User: The target is a matrixin family metalloprotease from Acidobacteriota.

Target sequence: MGIVPLAAASDSTVGEPRRIAVLAVEPEDERIAMVGEAVSFWNEAVSSLGLGAPFVEPELAAPPEGSRPFENYAHQLSQLAGRLHSSGPGPEPPEELFAVEAEVVVLLSTQNLMPFAWPYREDGRYFVAIPAGDERENVVRNVIAHELGHVLGLKHLREPGVLMCQPCDTSTALSQGEPRFLPLTEVDRARLRNFLEGTQP

Starting binder: MKIDANGDADELYAQYKAMVREYLKRAKERGNTDSPNYELMKQMLASLEKADDDDDDDDFYSFDDFTIEALLYALEEEEQ

Modelled complex:
């Protein structure tokens, strides 16, 4: 008989897969499936390192007020980009964001904005915004995966052909076709180990 | 417009900065400097110039430029 400690819940949330809530105005949004593909990429990549799957299968959320409060927050963050310190207080998140029962909230935005992953709480909760308007499916898949990389503690690399690129080269490497993700580097793998082992006891 | 820097980060930054500078120049010529899009691109240029300096000490939140050319095309169409 194994003992399941009552207090392990708070410690195990640090080591448990992160839940992902997906917000989309339309249930037919093609990016919904691409979030699933990006999550599968991360779960496979991180599991291959012996660290377990970092994410739960994404679930479509239907908050009572719809997507509007989240679209407004994404717009606000977009207007303040370049003036926010990553460790400082950001703009106040809407109450609706706190009501979502997931560590990661992915907004499939209807706006023309640059993608981002924003830590709206100090306990590792992220608000991710994915722009509208790009029909290049592998670019969109890699944008989503890139932002989820930030959720896993990854920072940018100056190699334009890797997933965590900045600057990024989206030319013919991400053309239409079968789902395809840019590679991780050994620096990324080291960062993942530090982040995920650092969040485990 | 099409980016082809052959994986050279410095050349890619130069091309992205040129694209953003051209957007800002056209916006000034059209008198569209009071728009949210203009302010967004000013902030993008500042972020690109800071990244080019290899100065990460400030740890400012910056845009992920994964789709910058698609964004620039979309903004041009909205202003048509």
């Amino acid at each position: 008989m194994g003992i399941v400690p009552l207090a392990a819940a708070s410690d195990s949330t640090v080591g448990e897969p992160r839940r992902i809530a997906v917000l989309a105005v339309e249930p037919e949004d093609e990016r919904i499936a691409m979030v699933g593909e990006a999550v599968s990429f991360w779960n496979e990549a991180v599991s291959s390192l012996g660290l377990g799957a970092p994410f739960v299968e994404p679930e479509l959320a239907a908050p009572p007020e719809g997507s509007r409060p989240f679209e407004n927050y994404a717009h606000q963050l977009s207007q303040l980009a370049g003036r926010l310190h990553s460790s400082g207080p950001g703009p106040e998140p809407p109450e609706e964001l706190f009501a979502v029962e997931a560590e990661v909230v992915v907004l499939l935005s209807t706006q023309n904005l640059m993608p981002f992953a924003w830590p709206y709480r100090e306990d590792g909760r992220y608000f991710v915004a994915i722009p509208a308007g790009d029909e290049r499916e592998n670019v969109v898949r890699n944008v989503i995966a890139h932002e989820l990389g930030h959720v896993l503690g990854l920072k940018h690399l100056r190699e334009p052909g890797v997933l965590m690129c900045q600057p990024c080269d989206t030319s013919t490497a991400l053309s239409q076709g079968e789902p395809r993700f840019l590679p991780l580097t050994e620096v990324d793998r080291a960062r993942l180990r530090n982040f995920l082992e650092g969040t485990q006891p | 417009m099409k980016i082809d820097a052959n994986g050279d980060a410095d050349e890619l930054y130069a091309q992205y900065k040129a694209m953003v500078r051209e957007y800002l120049k056209r916006a000034k010529e059209r008198g569209n400097t009071d728009s949210p899009n203009y302010e967004l691109m000013k902030q993008m240029l500042a972020s690109l110039e800071k990244a080019d300096d290899d100065d990460d000490d400030d740890d400012f939140y910056s845009f992920d430029d994964f789709t910058i050319e698609a964004l620039l095309y979309a903004l041009e169409e909205e202003e048509q």

All structures and binding outcomes here are computed, not measured.

Would A51D be expected to hurt the binder's grip on the target?

Advisor: No, predicted binding holds steady. In the binder's second helix, A51 hydrogen-bonds through its backbone to the target's R158. D51 makes no lasting contact, so that bond looks dispensable. The starting design remains the parent for the next round.

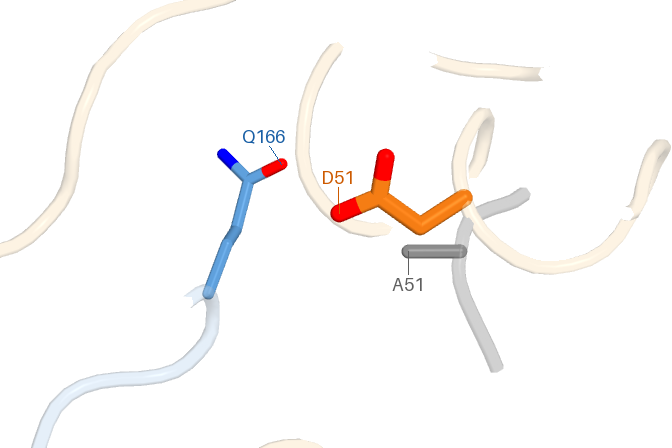
A51D near the target's Q166, with the old side chain gray, the new one orange and target residues blue. Throughout, dashed lines are the polar contacts of just the one model drawn; the text follows the consensus of the predictions, so the two can differ.

User: Tell me plainly whether L12H/Q43D/D64V is predicted to help or harm binding.

Advisor: It harms predicted binding and is dropped. In the parent, first-helix L12 rests against the target's P160, P167 and D169, and Q43 bonds to the target's Q79 backbone. Loop residue D64 hydrogen-bonds to the target's H146, H150 and H156, which valine's side chain cannot do. The variant has no reliable placement, so blame cannot be assigned.

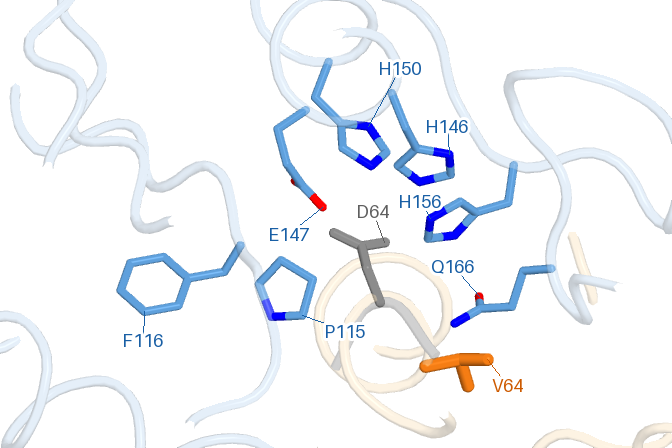
D64V overlaid on the parent's pose, with target residues including H146, E147, H150 and H156.

User: True or false: L12E/E39Q/E69P would cost some predicted binding.

Advisor: True, the model loses binding, and the parent stays. L12E puts a charge by the target's prolines and acidic D169. E69P removes the third helix's salt bridge to the target's R136 and hydrogen bond to T170, while E39 only grazes the target's R83. Either of the first two could matter, but the variant's position is too uncertain to tell.

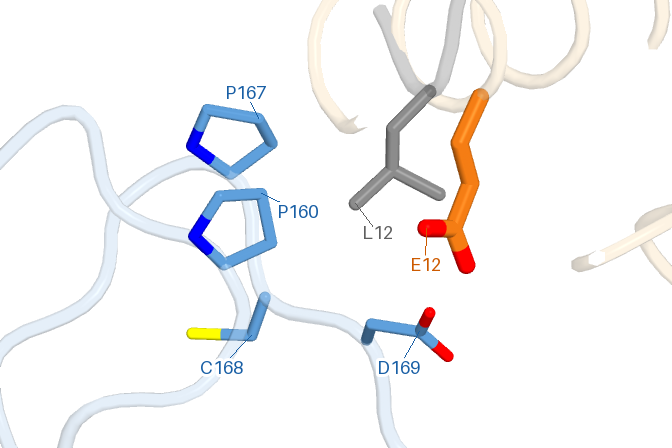
L12E overlaid on the parent's pose, with the target's P160, P167, C168 and D169.

User: Does F66W/E69Y/L71F weaken or strengthen the modelled association?

Advisor: Neither, in the prediction, so it is not kept. The binder's F66 fills a largely hydrophobic target pocket including V143, H146, C168 and L182. The pose shifts, leaving W66 outside it against the target's M114. Y69 now meets the target's D134, and F71 loses leucine's contacts with target residues 112 to 114. New contacts elsewhere may compensate.

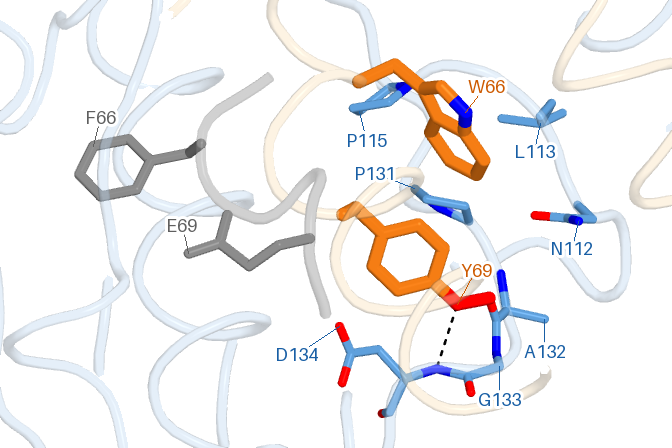
F66W and E69Y, with the old binder overlaid on the new pose, near target residues including L113, P115 and D134.

User: Would D59S/D64N/A74Q hurt the predicted grip?

Advisor: No, it should hold, and the parent is unchanged. S59 loses the contact with the target's H85, and Q74 only skims the surface. N64 touches the target's P115 and H146 without aspartate's histidine hydrogen bonds, but it also removes a negative charge beside the target's E147. Those effects may offset each other.

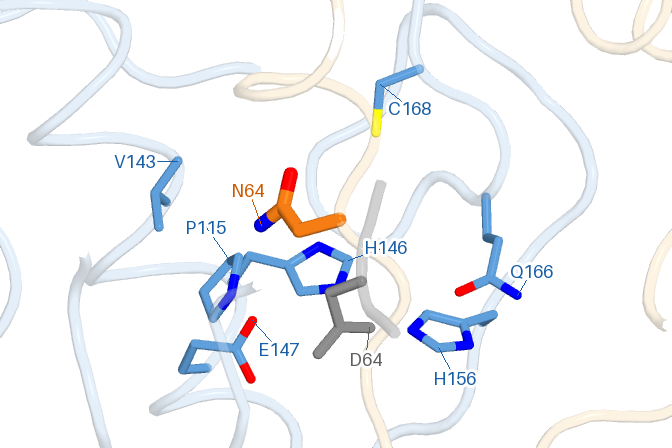
D64N with target residues including P115, H146, E147 and H156.

User: Does D54W help or harm predicted binding?

Advisor: Neither, really, in the model. Loop residue D54 just brushes the target's R158, whereas the broad tryptophan ring lies against its H85 and Q166. Meanwhile the binder's Y61 loses the target's A81 and F116, perhaps cancelling any gain. The mutation is left behind.

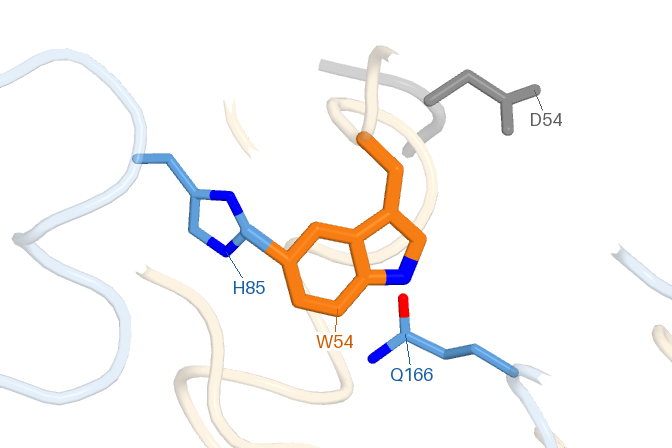
D54W, with the old binder overlaid on the new pose, beside the target's H85 and Q166.

User: True or false: P36I/D59N/L71E would cost modelled binding.

Advisor: True, predicted binding falls, and the variant is discarded. The parent's P36 is marginally in contact with the target's Q79, D59 touches its H85, and L71 sits against its N112, L113 and M114. A charge may suit that greasy patch poorly, but no dependable arrangement emerges to check this.

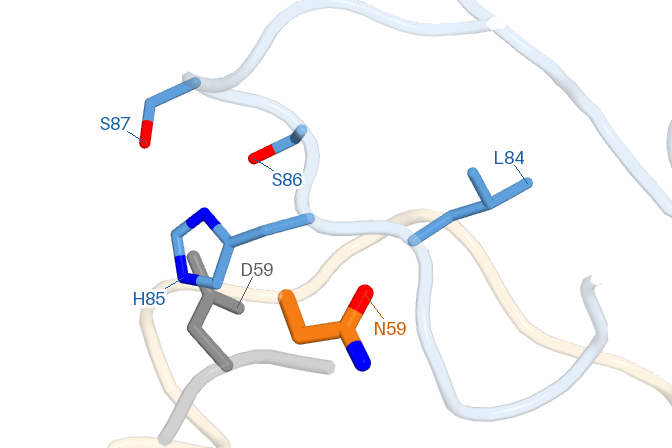
D59N with the target's L84, H85, S86 and S87.

User: Does A9M/D65Q/E78Q weaken or strengthen the predicted association?

Advisor: It is predicted to weaken it, so the parent stands. The binder's small A9 fits against the target's P160 and P167, where methionine might be crowded. D65 hydrogen-bonds to the target's C168 backbone, and E78 to its N112. The variant cannot be placed with confidence, so the cause stays open.

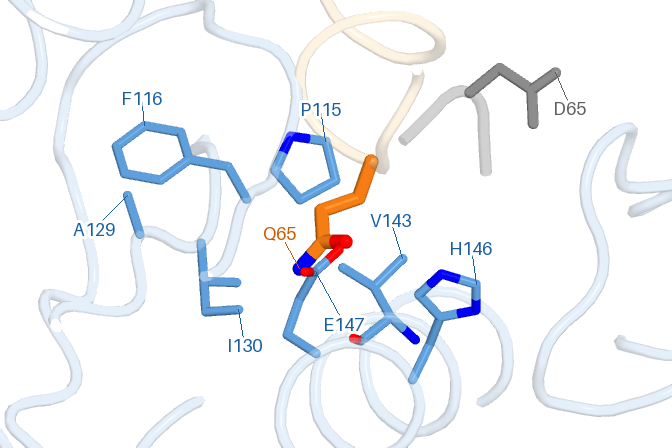
D65Q overlaid on the parent's pose, with target residues including P115, F116, H146 and E147.

User: Would A9P/Y61H/L71N be expected to hurt the grip?

Advisor: Yes, computed binding weakens, and it is rejected. Proline could distort the first helix, and asparagine makes position 71 polar. Histidine replaces a tyrosine nestled among the target's A81, L84, F116 and W118. With no trustworthy pose, these possibilities cannot be separated.

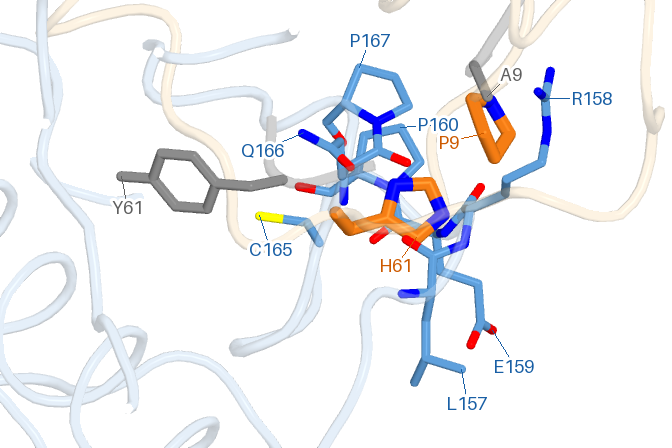
Y61H and A9P overlaid on the parent's pose, with target residues including R158, P160 and P167.

User: Tell me plainly whether Y61Q alone helps or harms in the model.

Advisor: Neither, by prediction, and it is not adopted. Of tyrosine's target partners, Q61 keeps only W118, and the backbone hydrogen bonds to G82 and L84 disappear. Despite its many contacts, the aromatic ring appears unnecessary here.

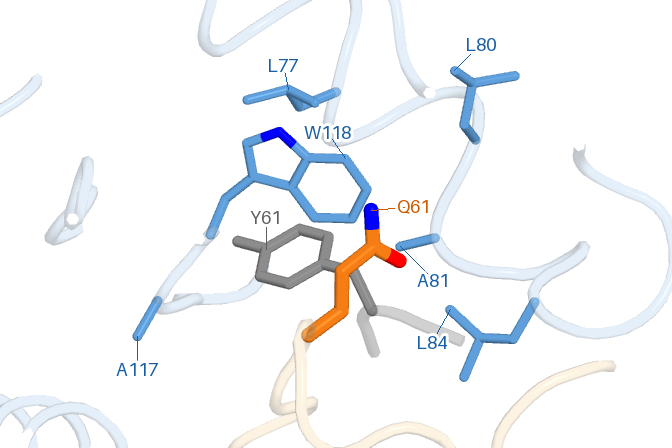
Y61Q, with the old binder overlaid on the new pose, near target residues including A81, L84 and W118.

User: True or false: Y16N/D65N/E78R would cost predicted binding.

Advisor: False, modelled binding is retained, though the parent stays. The binder's Y16 and D65 both bond to the target's C168 backbone, and E78 to its N112. The replacements lose these bonds and make only glancing contact. The binder's E69 also loses its salt bridge. The contacts do not explain why so much is tolerated.

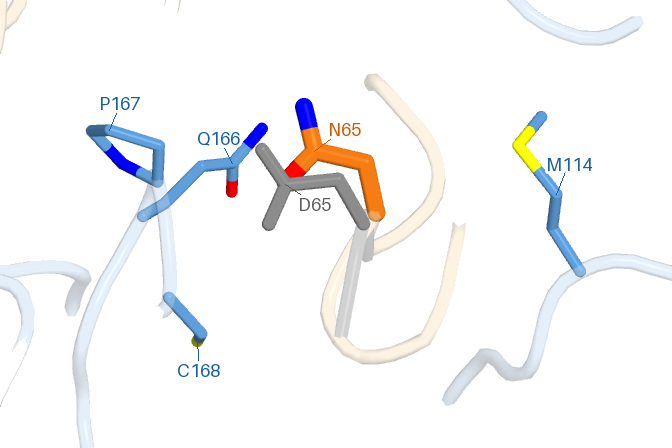
D65N with the target's M114, Q166, P167 and C168.

User: Does L71V weaken or strengthen the computed association?

Advisor: It does neither in the model, and is set aside. The shorter valine loses the target's N112, L113 and M114, and the pose moves. The binder's A9 and L12 leave the target's P167, while its D52 gains a salt bridge to the target's R158, possibly an even trade.

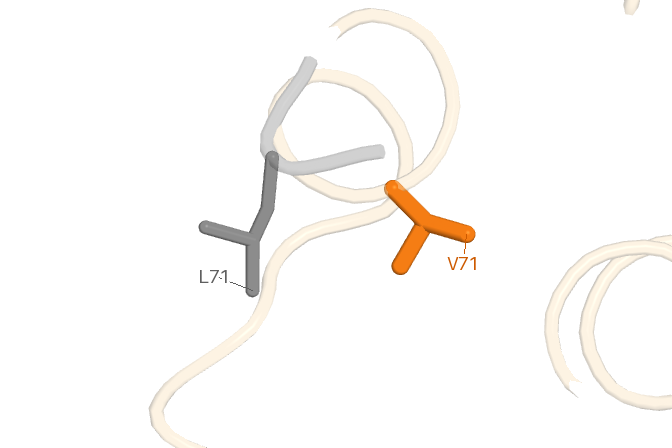
L71V, with the old binder overlaid on the new pose and no target residue close enough to draw.

User: Would F60D hurt the predicted grip?

Advisor: No, it is predicted to improve it, and this becomes the parent. F60 only skirts the target's G82, L84 and H85, and D60 only skirts its S86. The gains lie elsewhere: the binder's A9 meets the target's R158, D52 forms a salt bridge with that arginine, and Y13 rests against the target's Q166. Replacing a little-used hydrophobic ring may let the loop settle differently. Similar contacts appear in neutral variants, however, so the explanation is incomplete.

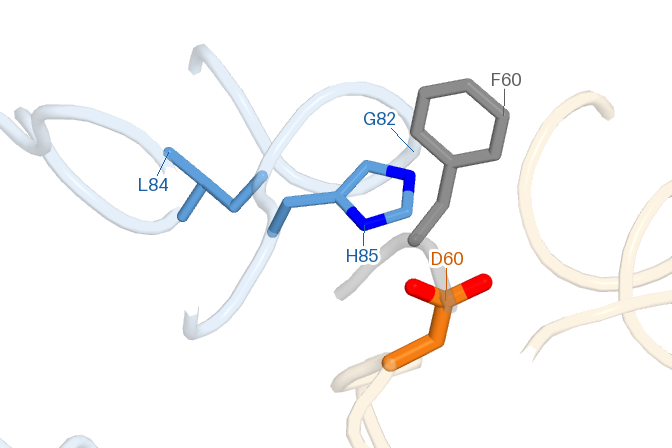
F60D with the target's G82, L84 and H85.

User: Does A5Y/A9P/F66W help or harm modelled binding?

Advisor: It harms predicted binding greatly, with no credible placement, so the F60D parent stays. A5 has no stable target contact, A9 touches the target's R158, P160 and P167, and F66 occupies the pocket. Both variants containing A9P fare poorly, whereas F66W is tolerated in round 4. That casts suspicion on the proline without isolating it.

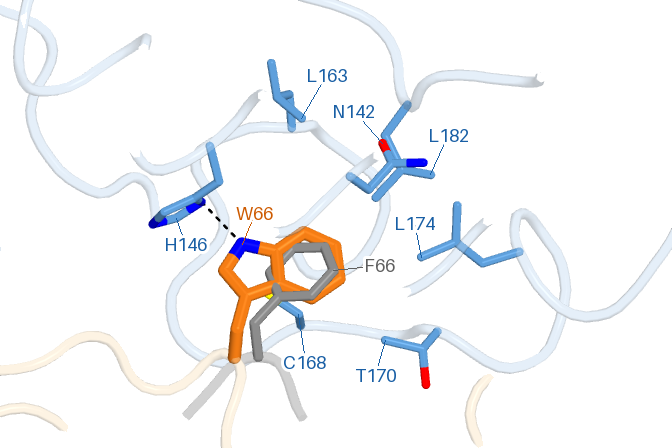
F66W with target residues including N142, H146, C168 and L182.

User: True or false: D10W/F63M/E69Y would cost predicted binding.

Advisor: True, the computed loss is large, and the variant is dropped. D10W removes a salt bridge to the target's R158. F63M swaps a flat ring for a flexible chain against the target's L77, A81, L84, M114 and F116. E69 has little contact in this parent, and E69Y is tolerated in round 4. The first two mutations are likelier causes, though no reliable pose confirms it.

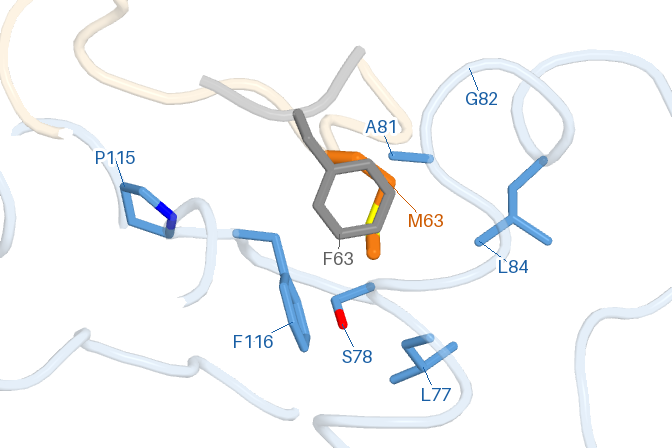
F63M with target residues including L77, A81, L84 and F116.

User: Does Y13F/D54S/L75F weaken or strengthen the modelled association?

Advisor: It strengthens it in the prediction and becomes the parent. F13 keeps tyrosine's contacts with the target's R158, Q166 and P167 but loses the bond to Q166's backbone, suggesting the ring is enough. Position 54 stays clear of the target, and F75 touches its N112 as leucine does. The binder's L40 and T67 newly reach the target's S78 and D134, respectively. No single mutation can be credited.

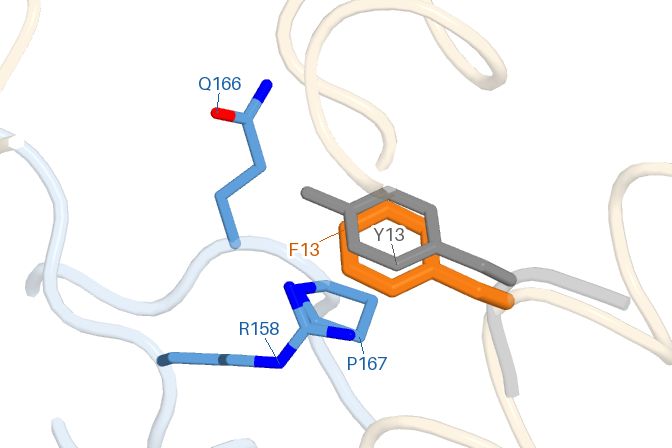
Y13F with the target's R158, Q166 and P167.

User: Would Y61L/S62P/F66W be expected to hurt the grip?

Advisor: No, predicted binding improves, and all three are kept. L61 largely withdraws from the target's L84 and W118, while P62, replacing a scarcely engaged serine, settles against those residues and H85. W66 keeps phenylalanine's pocket contacts, reaches the target's L174 and hydrogen-bonds to its H146. The binder's D60 also bonds to the target's S86 and S87. Proline may stiffen the loop in a useful shape. F66W has now accompanied neutral, much worse and better predictions, so its value may depend on the other mutations.

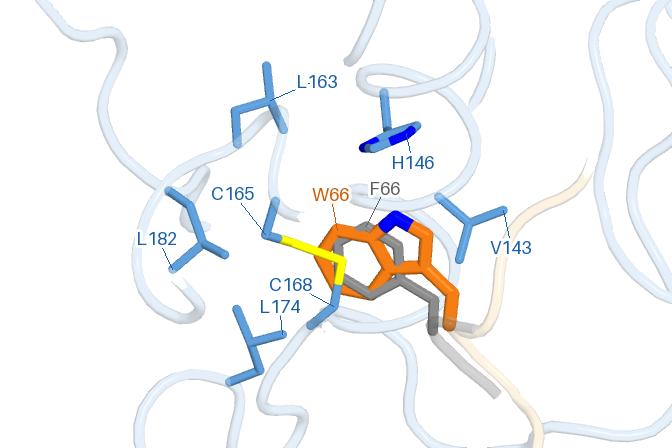
F66W with target residues including V143, H146, L174 and L182.

User: Which design comes out best, and what does this target want?

Advisor: The round 17 design, carrying Y13F/D54S/F60D/Y61L/S62P/F66W/L75F, has a confidently modelled interface and far better predicted binding than the start.

Final binder: MKIDANGDADELFAQYKAMVREYLKRAKERGNTDSPNYELMKQMLASLEKADDSDDDDDDLPFDDWTIEALLYAFEEEEQ

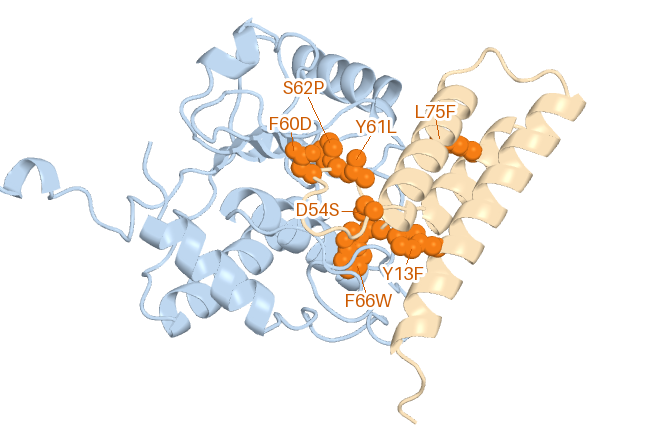
The final complex, with the target pale blue, the binder pale orange and side chains that differ from the start as orange spheres.

The predictions favor a binder loop with a large aromatic at 66 in the pocket by the target's H146 and L182, phenylalanine at 63 against its M114 and F116, and proline at 62 by its L84 and W118. Aspartate at 64 bonds to the target's histidines, although asparagine is tolerated. Aspartate rather than phenylalanine at 60 is the only improvement traced to a single mutation.

Along the binder's first helix, they favor a small A9, a hydrophobic L12 and an aromatic at 13 against the target's P160 and P167 surface, with acidic D10 and second-helix D52 pairing with the target's R158. The binder's Y61 ring, L71 contacts and E69 salt bridge appear dispensable.

The predictions discourage proline or methionine at 9, polar or charged residues at 12 and 71, and replacing D10 and F63 together. Each warning comes from combined mutations, so it marks a risk rather than an established cause.